A nanobody against aryl-sulfate sulfotransferase from Undibacter mobilis

Target sequence: MNSAITKRSVLINGHKTSISLEDMFWHALKDIAAVQRVSATALLVQINQTRGATNLSSAVRQFVMAYYINLVSDLRKSLTPGARAA

Starting nanobody, numbered sequentially like the target: QVQLQESGGGLVQAGGSLRLSCAASGYTISSFYKGWYRQAPGKEREFVAAILGEVVYVYADSVKGRFTISRDNAKNTVYLQMNSLKPEDTAVYYCAAFRYPSSLNSYWGQGTQVTVSS

Folding the sequences together gives this model.
């Protein structure tokens, strides 16, 4: 896993744009997309639509961090197969 | 159909080590997050460790530095190396495969007993 920032070309809504991400964040984005059963491009489109004033690379890092924070919180709850929600 | 089978449990003295294995069948291990949970008598099932992709590994505070989760994708198997075992680690250990949110998208093994004597 390369810790240096890598510039990548991606296609968002028919337009090529550039993102600069460490391999860690790029691979995390692809892992999230795979488990959600969507393409990495589809996930980038979603992030781009909600980023507001944040540049795309920063928005991706923030998305990845927030995703794993929420996932870890979910995992730390007790889980029982077949437990009724009420 | 995802099926998970744990192995490697047993009786061990405090300070000892065990390695648990979880063999998965039904589809590739990479399409799910993988983890270990445990349940002691009279307690709720609690999180132990998880692999959340290539780059994210998470541990419960009570096991950090003593337990290591790992995987072998070629064997479709997840491992939990448990070192410096304490009586408080006594529980049935369950392998889990899940997506987010895990309450709606999880598969579980039958469990393997780990007993740590003082």
């Amino acid at each position: 896993m390369n810790s240096a920032i890598t510039k990548r070309s991606v296609l968002i809504n028919g337009h090529k744009t550039s993102i600069s991400l460490e391999d860690m964040f790029w691979h995390a984005l692809k892992d999230i997309a795979a488990v959600q059963r969507v393409s990495a491009t589809a996930l980038l489109v979603q992030i781009n639509q909600t980023r507001g004033a944040t540049n795309l690379s920063s928005a991706v890092r923030q998305f990845v961090m927030a995703y794993y924070i929420n996932l870890v919180s979910d995992l730390r709850k007790s889980l029982t197969p077949g437990a009724r929600a009420a | 159909q995802v099926q998970l089978q744990e192995s490697g449990g047993g009786l061990v003295q405090a300070g000892g080590s065990l390695r648990l294995s979880c063999a998965a069948s039904g589809y590739t291990i990479s399409s799910f997050y993988k983890g270990w949970y445990r349940q002691a008598p009279g307690k709720e099932r609690e999180f132990v460790a998880a692999i959340l992709g290539e780059v994210v590994y998470v541990y419960a505070d009570s096991v950090k530095g003593r337990f290591t989760i790992s995987r072998d994708n070629a064997k479709n198997t997840v491992y939990l190396q448990m070192n410096s075992l304490k009586p408080e680690d006594t529980a049935v250990y369950y392998c889990a495969a899940f997506r987010y949110p895990s309450s709606l998208n999880s598969y579980w093994g039958q469990g393997t007993q780990v007993t740590v004597s003082s």

All structures and effects on binding were computed, and none was measured.

In the first round, when Tyr33Thr in CDR1 and Gly53Phe in CDR2 were applied to the binder, predicted binding fell sharply. Tyr33 had rested against the target's Val35, Tyr67 and Leu71 and hydrogen-bonded to Tyr67, while Gly53 had grazed the target's Asp31. The variant could not be placed reliably. Threonine may have been too short, or phenylalanine too bulky, and the starting design remained the current lead.

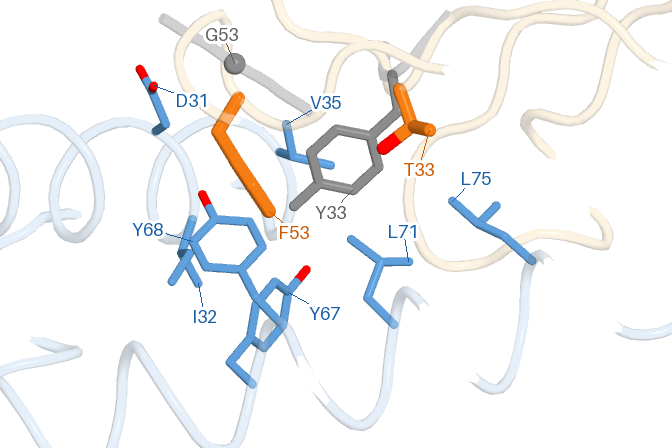
Tyr33Thr and Gly53Phe overlaid on the earlier pose near target Asp31, Val35, Tyr67 and Leu71, with old side chains gray, new ones orange and target residues blue. Here and below, any dashes link polar atoms that lie close in one sampled model; the text goes by what most predictions agree on, which may be fewer bonds.

Upon Leu52Glu in CDR2, the complex was predicted to form far less readily, and the mutation was dropped. Leu52 had lain against Tyr68, Leu71 and Leu75 on a target helix, with a backbone hydrogen bond to Tyr68. No dependable pose emerged for glutamate, probably because a carboxylate pays heavily for giving up water among nonpolar side chains.

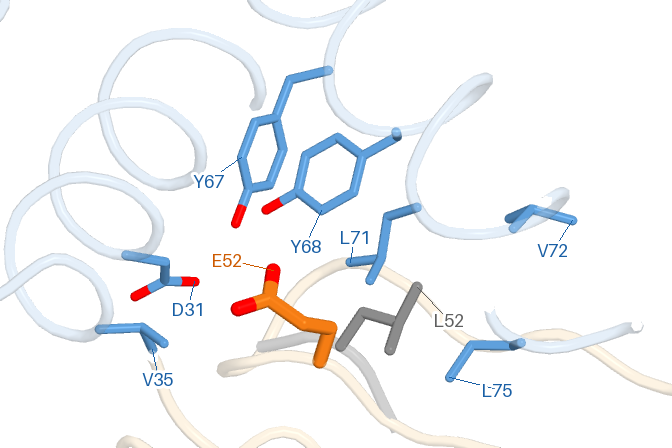
Leu52Glu overlaid on the earlier pose near target Tyr68, Leu71 and Leu75.

With Tyr33Thr and the CDR2 mutation Val58Leu, the modelled grip was much looser than before, and the current lead stood. Val58 had touched the target's Val72, but the variant's position was too uncertain to assign new contacts. Two large losses now shared Thr33, which cast suspicion on shortening that side chain, although it was never tested alone.

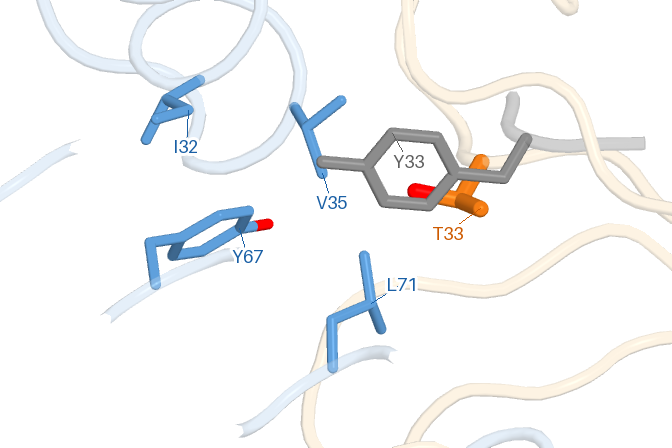
Tyr33Thr beside target Ile32, Val35, Tyr67 and Leu71.

Tyr33His with Val55Phe in CDR2 improved predicted binding, and the variant became the current lead. Histidine, also a ring with a polar edge, preserved the packing on target Val35, Tyr67 and Leu71 and the hydrogen bond to Tyr67. Phe55 met the target's His27 and Asp31, where valine had met Met1 and Ala28. The pose shifted: binder Arg99 and Tyr100 gained hydrogen bonds involving the main chain, to target Val35 and Tyr67 respectively, while binder Tyr37 and Ser102 each lost one. Neither mutation could be credited separately.

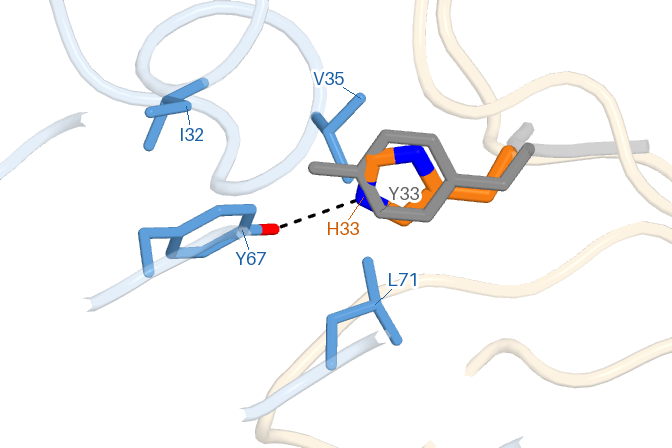
Tyr33His beside target Ile32, Val35, Tyr67 and Leu71.

Glu54Ser in CDR2 was predicted to make the binder more potent, and it was carried forward. Glutamate had pressed against the target's Asp31 and hydrogen-bonded to it through the backbone. Serine kept that bond and added another from its hydroxyl, while binder Phe55 gained contact with target Met24. A small neutral donor plausibly suited an acidic neighbour better than a second acid did.

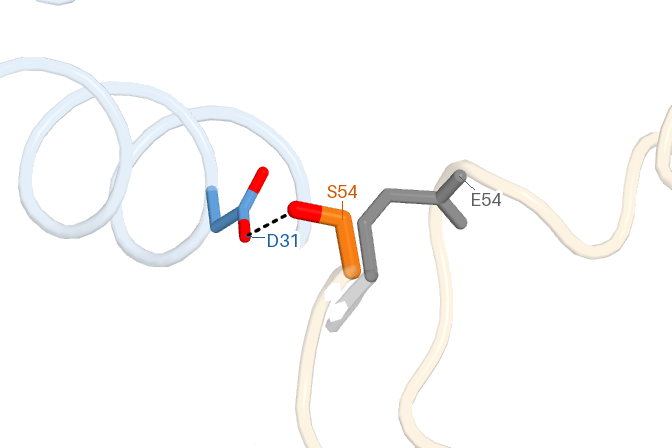
Glu54Ser beside target Asp31.

Ser31Phe in CDR1 with Phe98Ile in CDR3 was a probable improvement in the model and became the current lead. Ser31 had only brushed the target's Ala34 and Val35, whereas phenylalanine settled onto Ala34. Ile98 gave up the old ring's packing on target Leu75 and Pro81, and binder Trp108 reached target Ala83. New nonpolar cover over Ala34 may have outweighed the loss, but the two mutations were not separated.

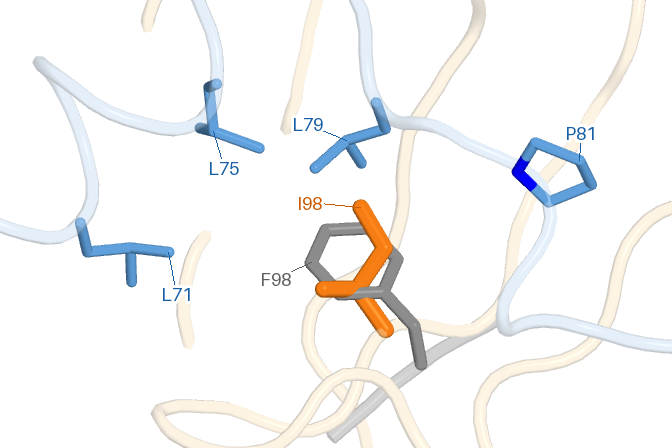
Phe98Ile among target Leu71, Leu75, Leu79 and Pro81.

When Ser30Thr in CDR1 and Val56Ile in CDR2 were applied, predicted binding stayed about level, leaving the current lead in place. Ser30 had no lasting contact, and threonine merely grazed the target's Ala34. Isoleucine leaned on the target's Tyr68 as valine had, so the added methyl groups apparently buried little.

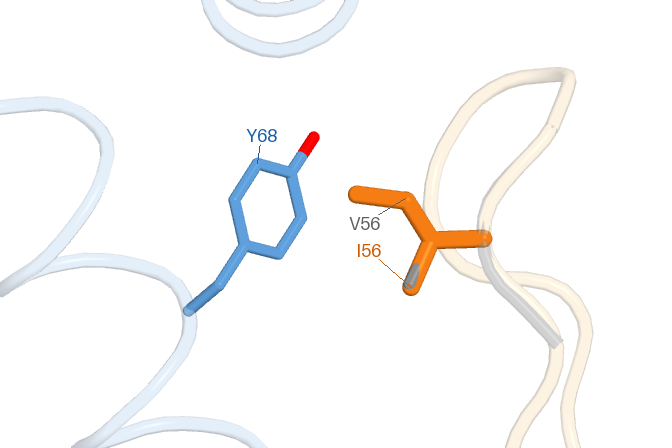
Val56Ile beside target Tyr68.

Upon Phe31Ile, Phe55Gly and the CDR3 mutations Tyr100Met and Tyr107Arg, the modelled complex formed far less readily, and all four were discarded. Phe31 had covered target Ala34, and Phe55 had covered Met24, His27 and Ala28. Tyr100 had lain along target Tyr67, Asn70, Leu71 and Asp74, hydrogen-bonding to all but the leucine, whereas Tyr107 was peripheral. No trustworthy pose remained, perhaps because three interface rings were removed at once.

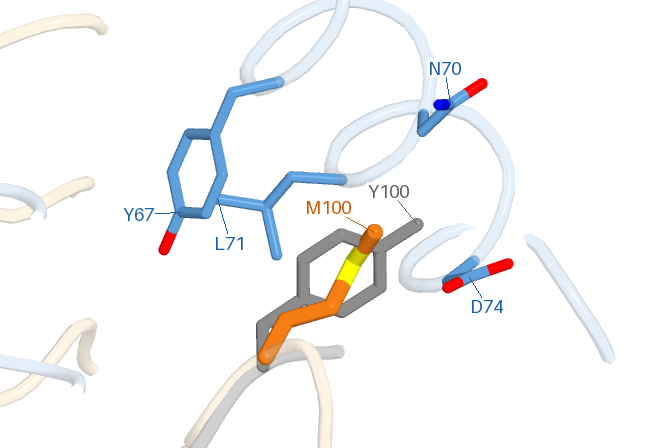
Tyr100Met beside target Tyr67, Asn70, Leu71 and Asp74.

The Leu52Phe and Gly53Thr variant had a much looser predicted grip and was set aside. Phe52 still met the target's Tyr68, Leu71 and Leu75, and Thr53 reached Tyr68. However, binder Ser54 lost both hydrogen bonds to target Asp31, and binder Phe55 left target His27. Extra bulk at one or both positions may have displaced the rest of CDR2.

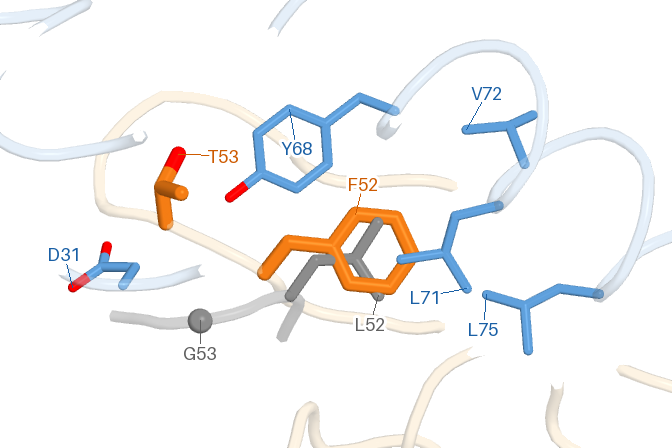
Leu52Phe and Gly53Thr near target Asp31, Tyr68, Leu71 and Leu75.

With Ser106Arg in CDR3, predicted binding held roughly steady against the current lead, which was retained. Serine had touched the target's Ala83 and shared a main-chain hydrogen bond with Arg84. Arginine instead formed a salt bridge with target Asp74, while binder Tyr100 lost its hydrogen bonds to Asp74 and Asn70. The new charge pair seemed to replace interactions more than add to them.

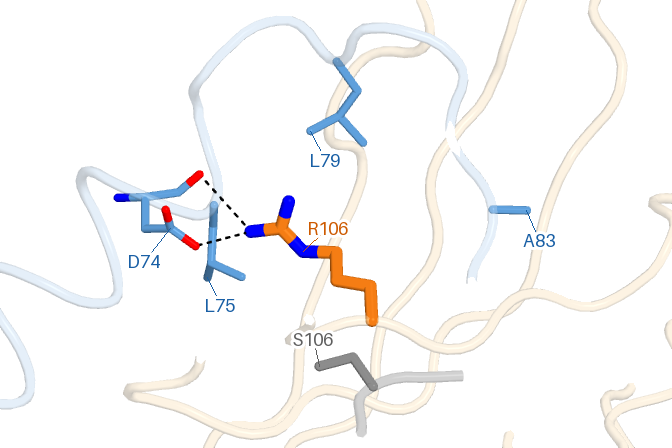
Ser106Arg near target Asp74, Leu75, Leu79 and Ala83.

Val56Ile alone left the binder about equally potent in the prediction and was not adopted. Either side chain rested on the target's Tyr68, suggesting that valine already supplied the nonpolar surface this spot could use.

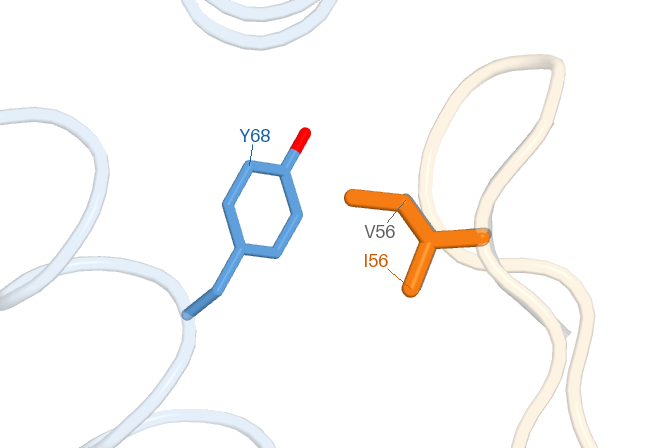
Val56Ile against target Tyr68.

Pro101Val in CDR3 was a probable impairment by computation, and proline was kept. Proline had scarcely reached the target's Gln36 and Tyr67, whereas valine lay against Asp74 and Leu75. Yet binder Tyr100 lost its packing and hydrogen bond with target Tyr67, along with its bond to the Asn70 backbone. Proline restricts the main chain, and it may have served by holding its neighbour in place.

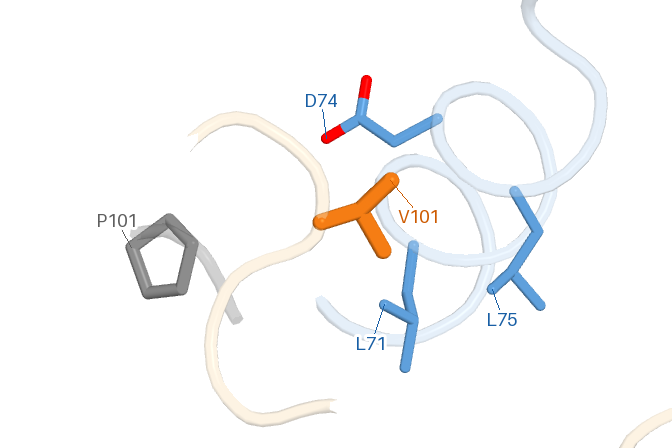
Pro101Val near target Leu71, Asp74 and Leu75, with the old binder laid onto the new pose.

When Phe32Val in CDR1 and Tyr100Ile were applied, predicted binding dropped steeply, and the current lead was unchanged. Val32 touched the target's Asp31 and Val35, where phenylalanine had only skimmed Val35. Ile100 kept contact with target Tyr67 and Leu71 but lost Asn70, Asp74 and all of tyrosine's hydrogen bonds, and binder Phe31 left target Ala34. Losing the ring and hydroxyl at position 100 was a likely cause, though not an isolated one.

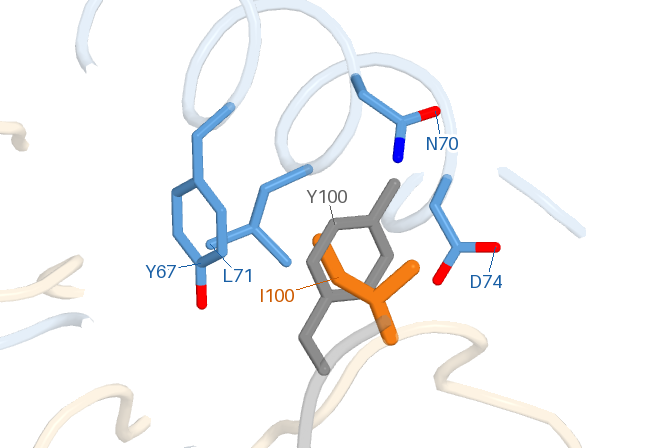
Tyr100Ile beside target Tyr67, Asn70, Leu71 and Asp74.

Upon Phe31Leu and the CDR2 mutation Tyr57Arg, the complex was expected to form less readily, and neither was kept. Leucine still covered the target's Ala34, and position 57 had no stable contact before or after. Binder Val56 and Trp108 lost their hold on target Tyr68 and Ala83, respectively. The contacts at the mutated sites did not explain the decline.

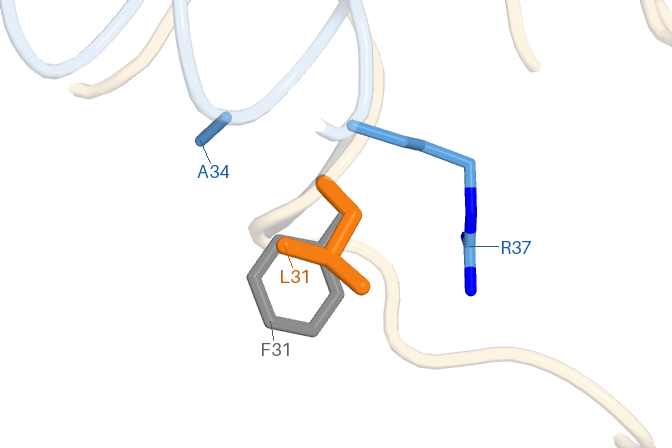
Phe31Leu near target Ala34 and Arg37.

The Ser102Gly variant, altered in CDR3, had a modelled grip about as tight as before and did not replace the current lead. Neither residue held a lasting contact with the target, so the hydroxyl appeared dispensable in this pose.

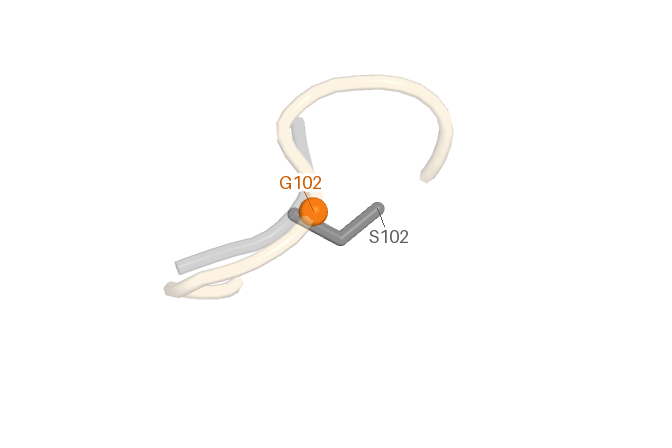
Ser102Gly, with no target residue close enough to be drawn.

With Leu52Asp and Phe55Gly, predicted binding deteriorated greatly, and the pair was rejected. The variant had no reliable pose. Aspartate put a charge where leucine had met target Tyr68, Leu71 and Leu75, and glycine removed the ring covering target Met24, His27 and Ala28. The earlier result for Leu52Glu suggested that the acid alone might have sufficed.

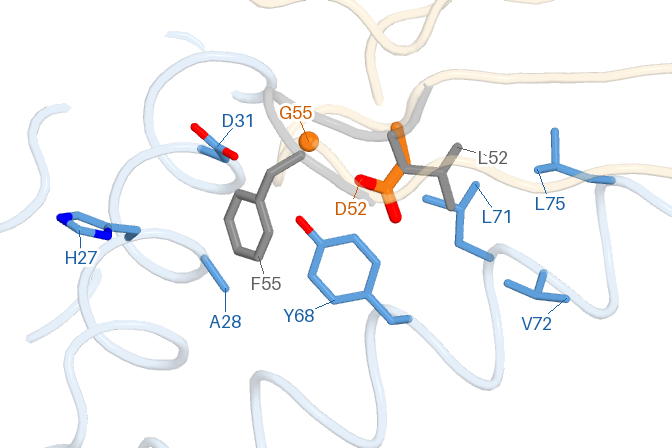
Leu52Asp and Phe55Gly overlaid on the earlier pose near target His27, Ala28, Tyr68, Leu71 and Leu75.

Thr28Ser in CDR1, Val56Ile, and Leu104Arg and Ser106Arg in CDR3 together raised predicted potency, giving a new current lead. Ile56 stayed on target Tyr68. Arg106 formed a salt bridge and a hydrogen bond to the backbone of target Asp74, again at the expense of two bonds from binder Tyr100. Ser28 and Arg104 had no steady contacts, although Leu104 had grazed target Gly82. Elsewhere, binder Tyr27 and Glu44 reached target Arg37 and Ser78, respectively, and binder Arg45 formed a main-chain bond with target Leu79. Since Val56Ile and Ser106Arg had each been neutral alone, the gain presumably involved the other mutations or the combination.

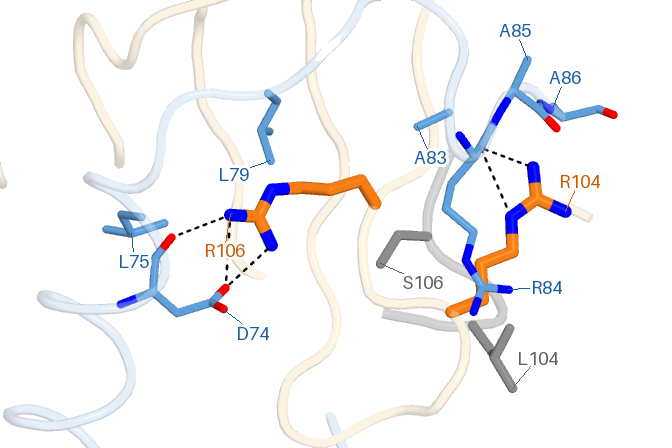
Ser106Arg and Leu104Arg near target Asp74, Leu75, Leu79, Ala83 and Arg84.

Tyr27Arg in CDR1 with Arg104Lys was a probable wash in the prediction, and the current lead was kept. Tyrosine had rested on the target's Arg37, and arginine now put a like charge near it, while position 104 stayed out of contact. Binder Val58 regained target Val72, lost in the previous round. Any repulsion was apparently mild or offset.

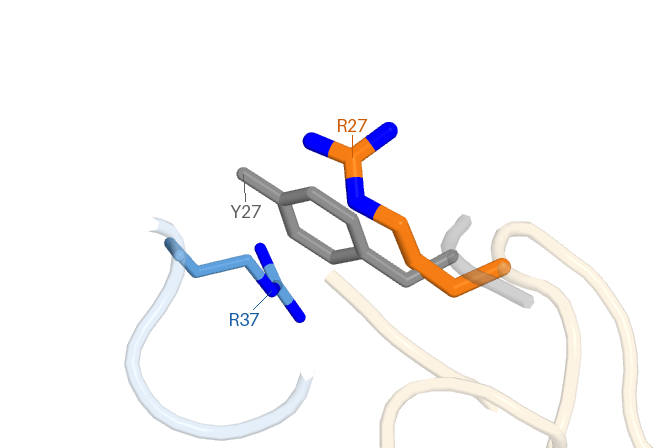
Tyr27Arg beside target Arg37.

The best design overall carried Thr28Ser, Ser31Phe, Tyr33His, Glu54Ser, Val55Phe, Val56Ile, Phe98Ile, Leu104Arg and Ser106Arg. It was predicted to bind far better than the starting nanobody, with a confidently modelled interface.

Final sequence: QVQLQESGGGLVQAGGSLRLSCAASGYSISFFHKGWYRQAPGKEREFVAAILGSFIYVYADSVKGRFTISRDNAKNTVYLQMNSLKPEDTAVYYCAAIRYPSSRNRYWGQGTQVTVSS

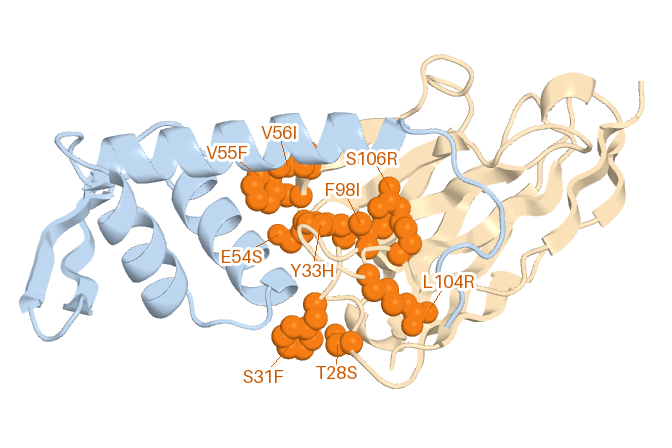
The whole final complex, with the target pale blue, the binder pale orange and side chains that differ from the start as orange spheres.

The predictions favored a binder that covered the target's helical surface at Val35, Tyr67, Tyr68, Leu71 and Leu75. That meant leucine at binder position 52, a hydrogen-bonding ring such as histidine at 33, and tyrosine at 100 with proline beside it. Binder position 54 did best with a small neutral donor for target Asp31. Phenylalanines at binder positions 31 and 55, over target Ala34 and around His27 and Ala28, belonged to improved designs, though neither was tested alone. Valine or isoleucine served at 56, and Arg106 paired with target Asp74 without helping by itself. The binder's framework residues Tyr37, Arg45, Phe47 and Trp108 completed the contact from target Leu75 to Pro81.

The predictions disfavored an acid at binder position 52 and valine in place of Pro101. They also went against combinations that crowded positions 52 and 53 or stripped the rings from 33, 55 or 100. A new contact was seldom worth displacing the hydrogen bonds of a neighbouring residue.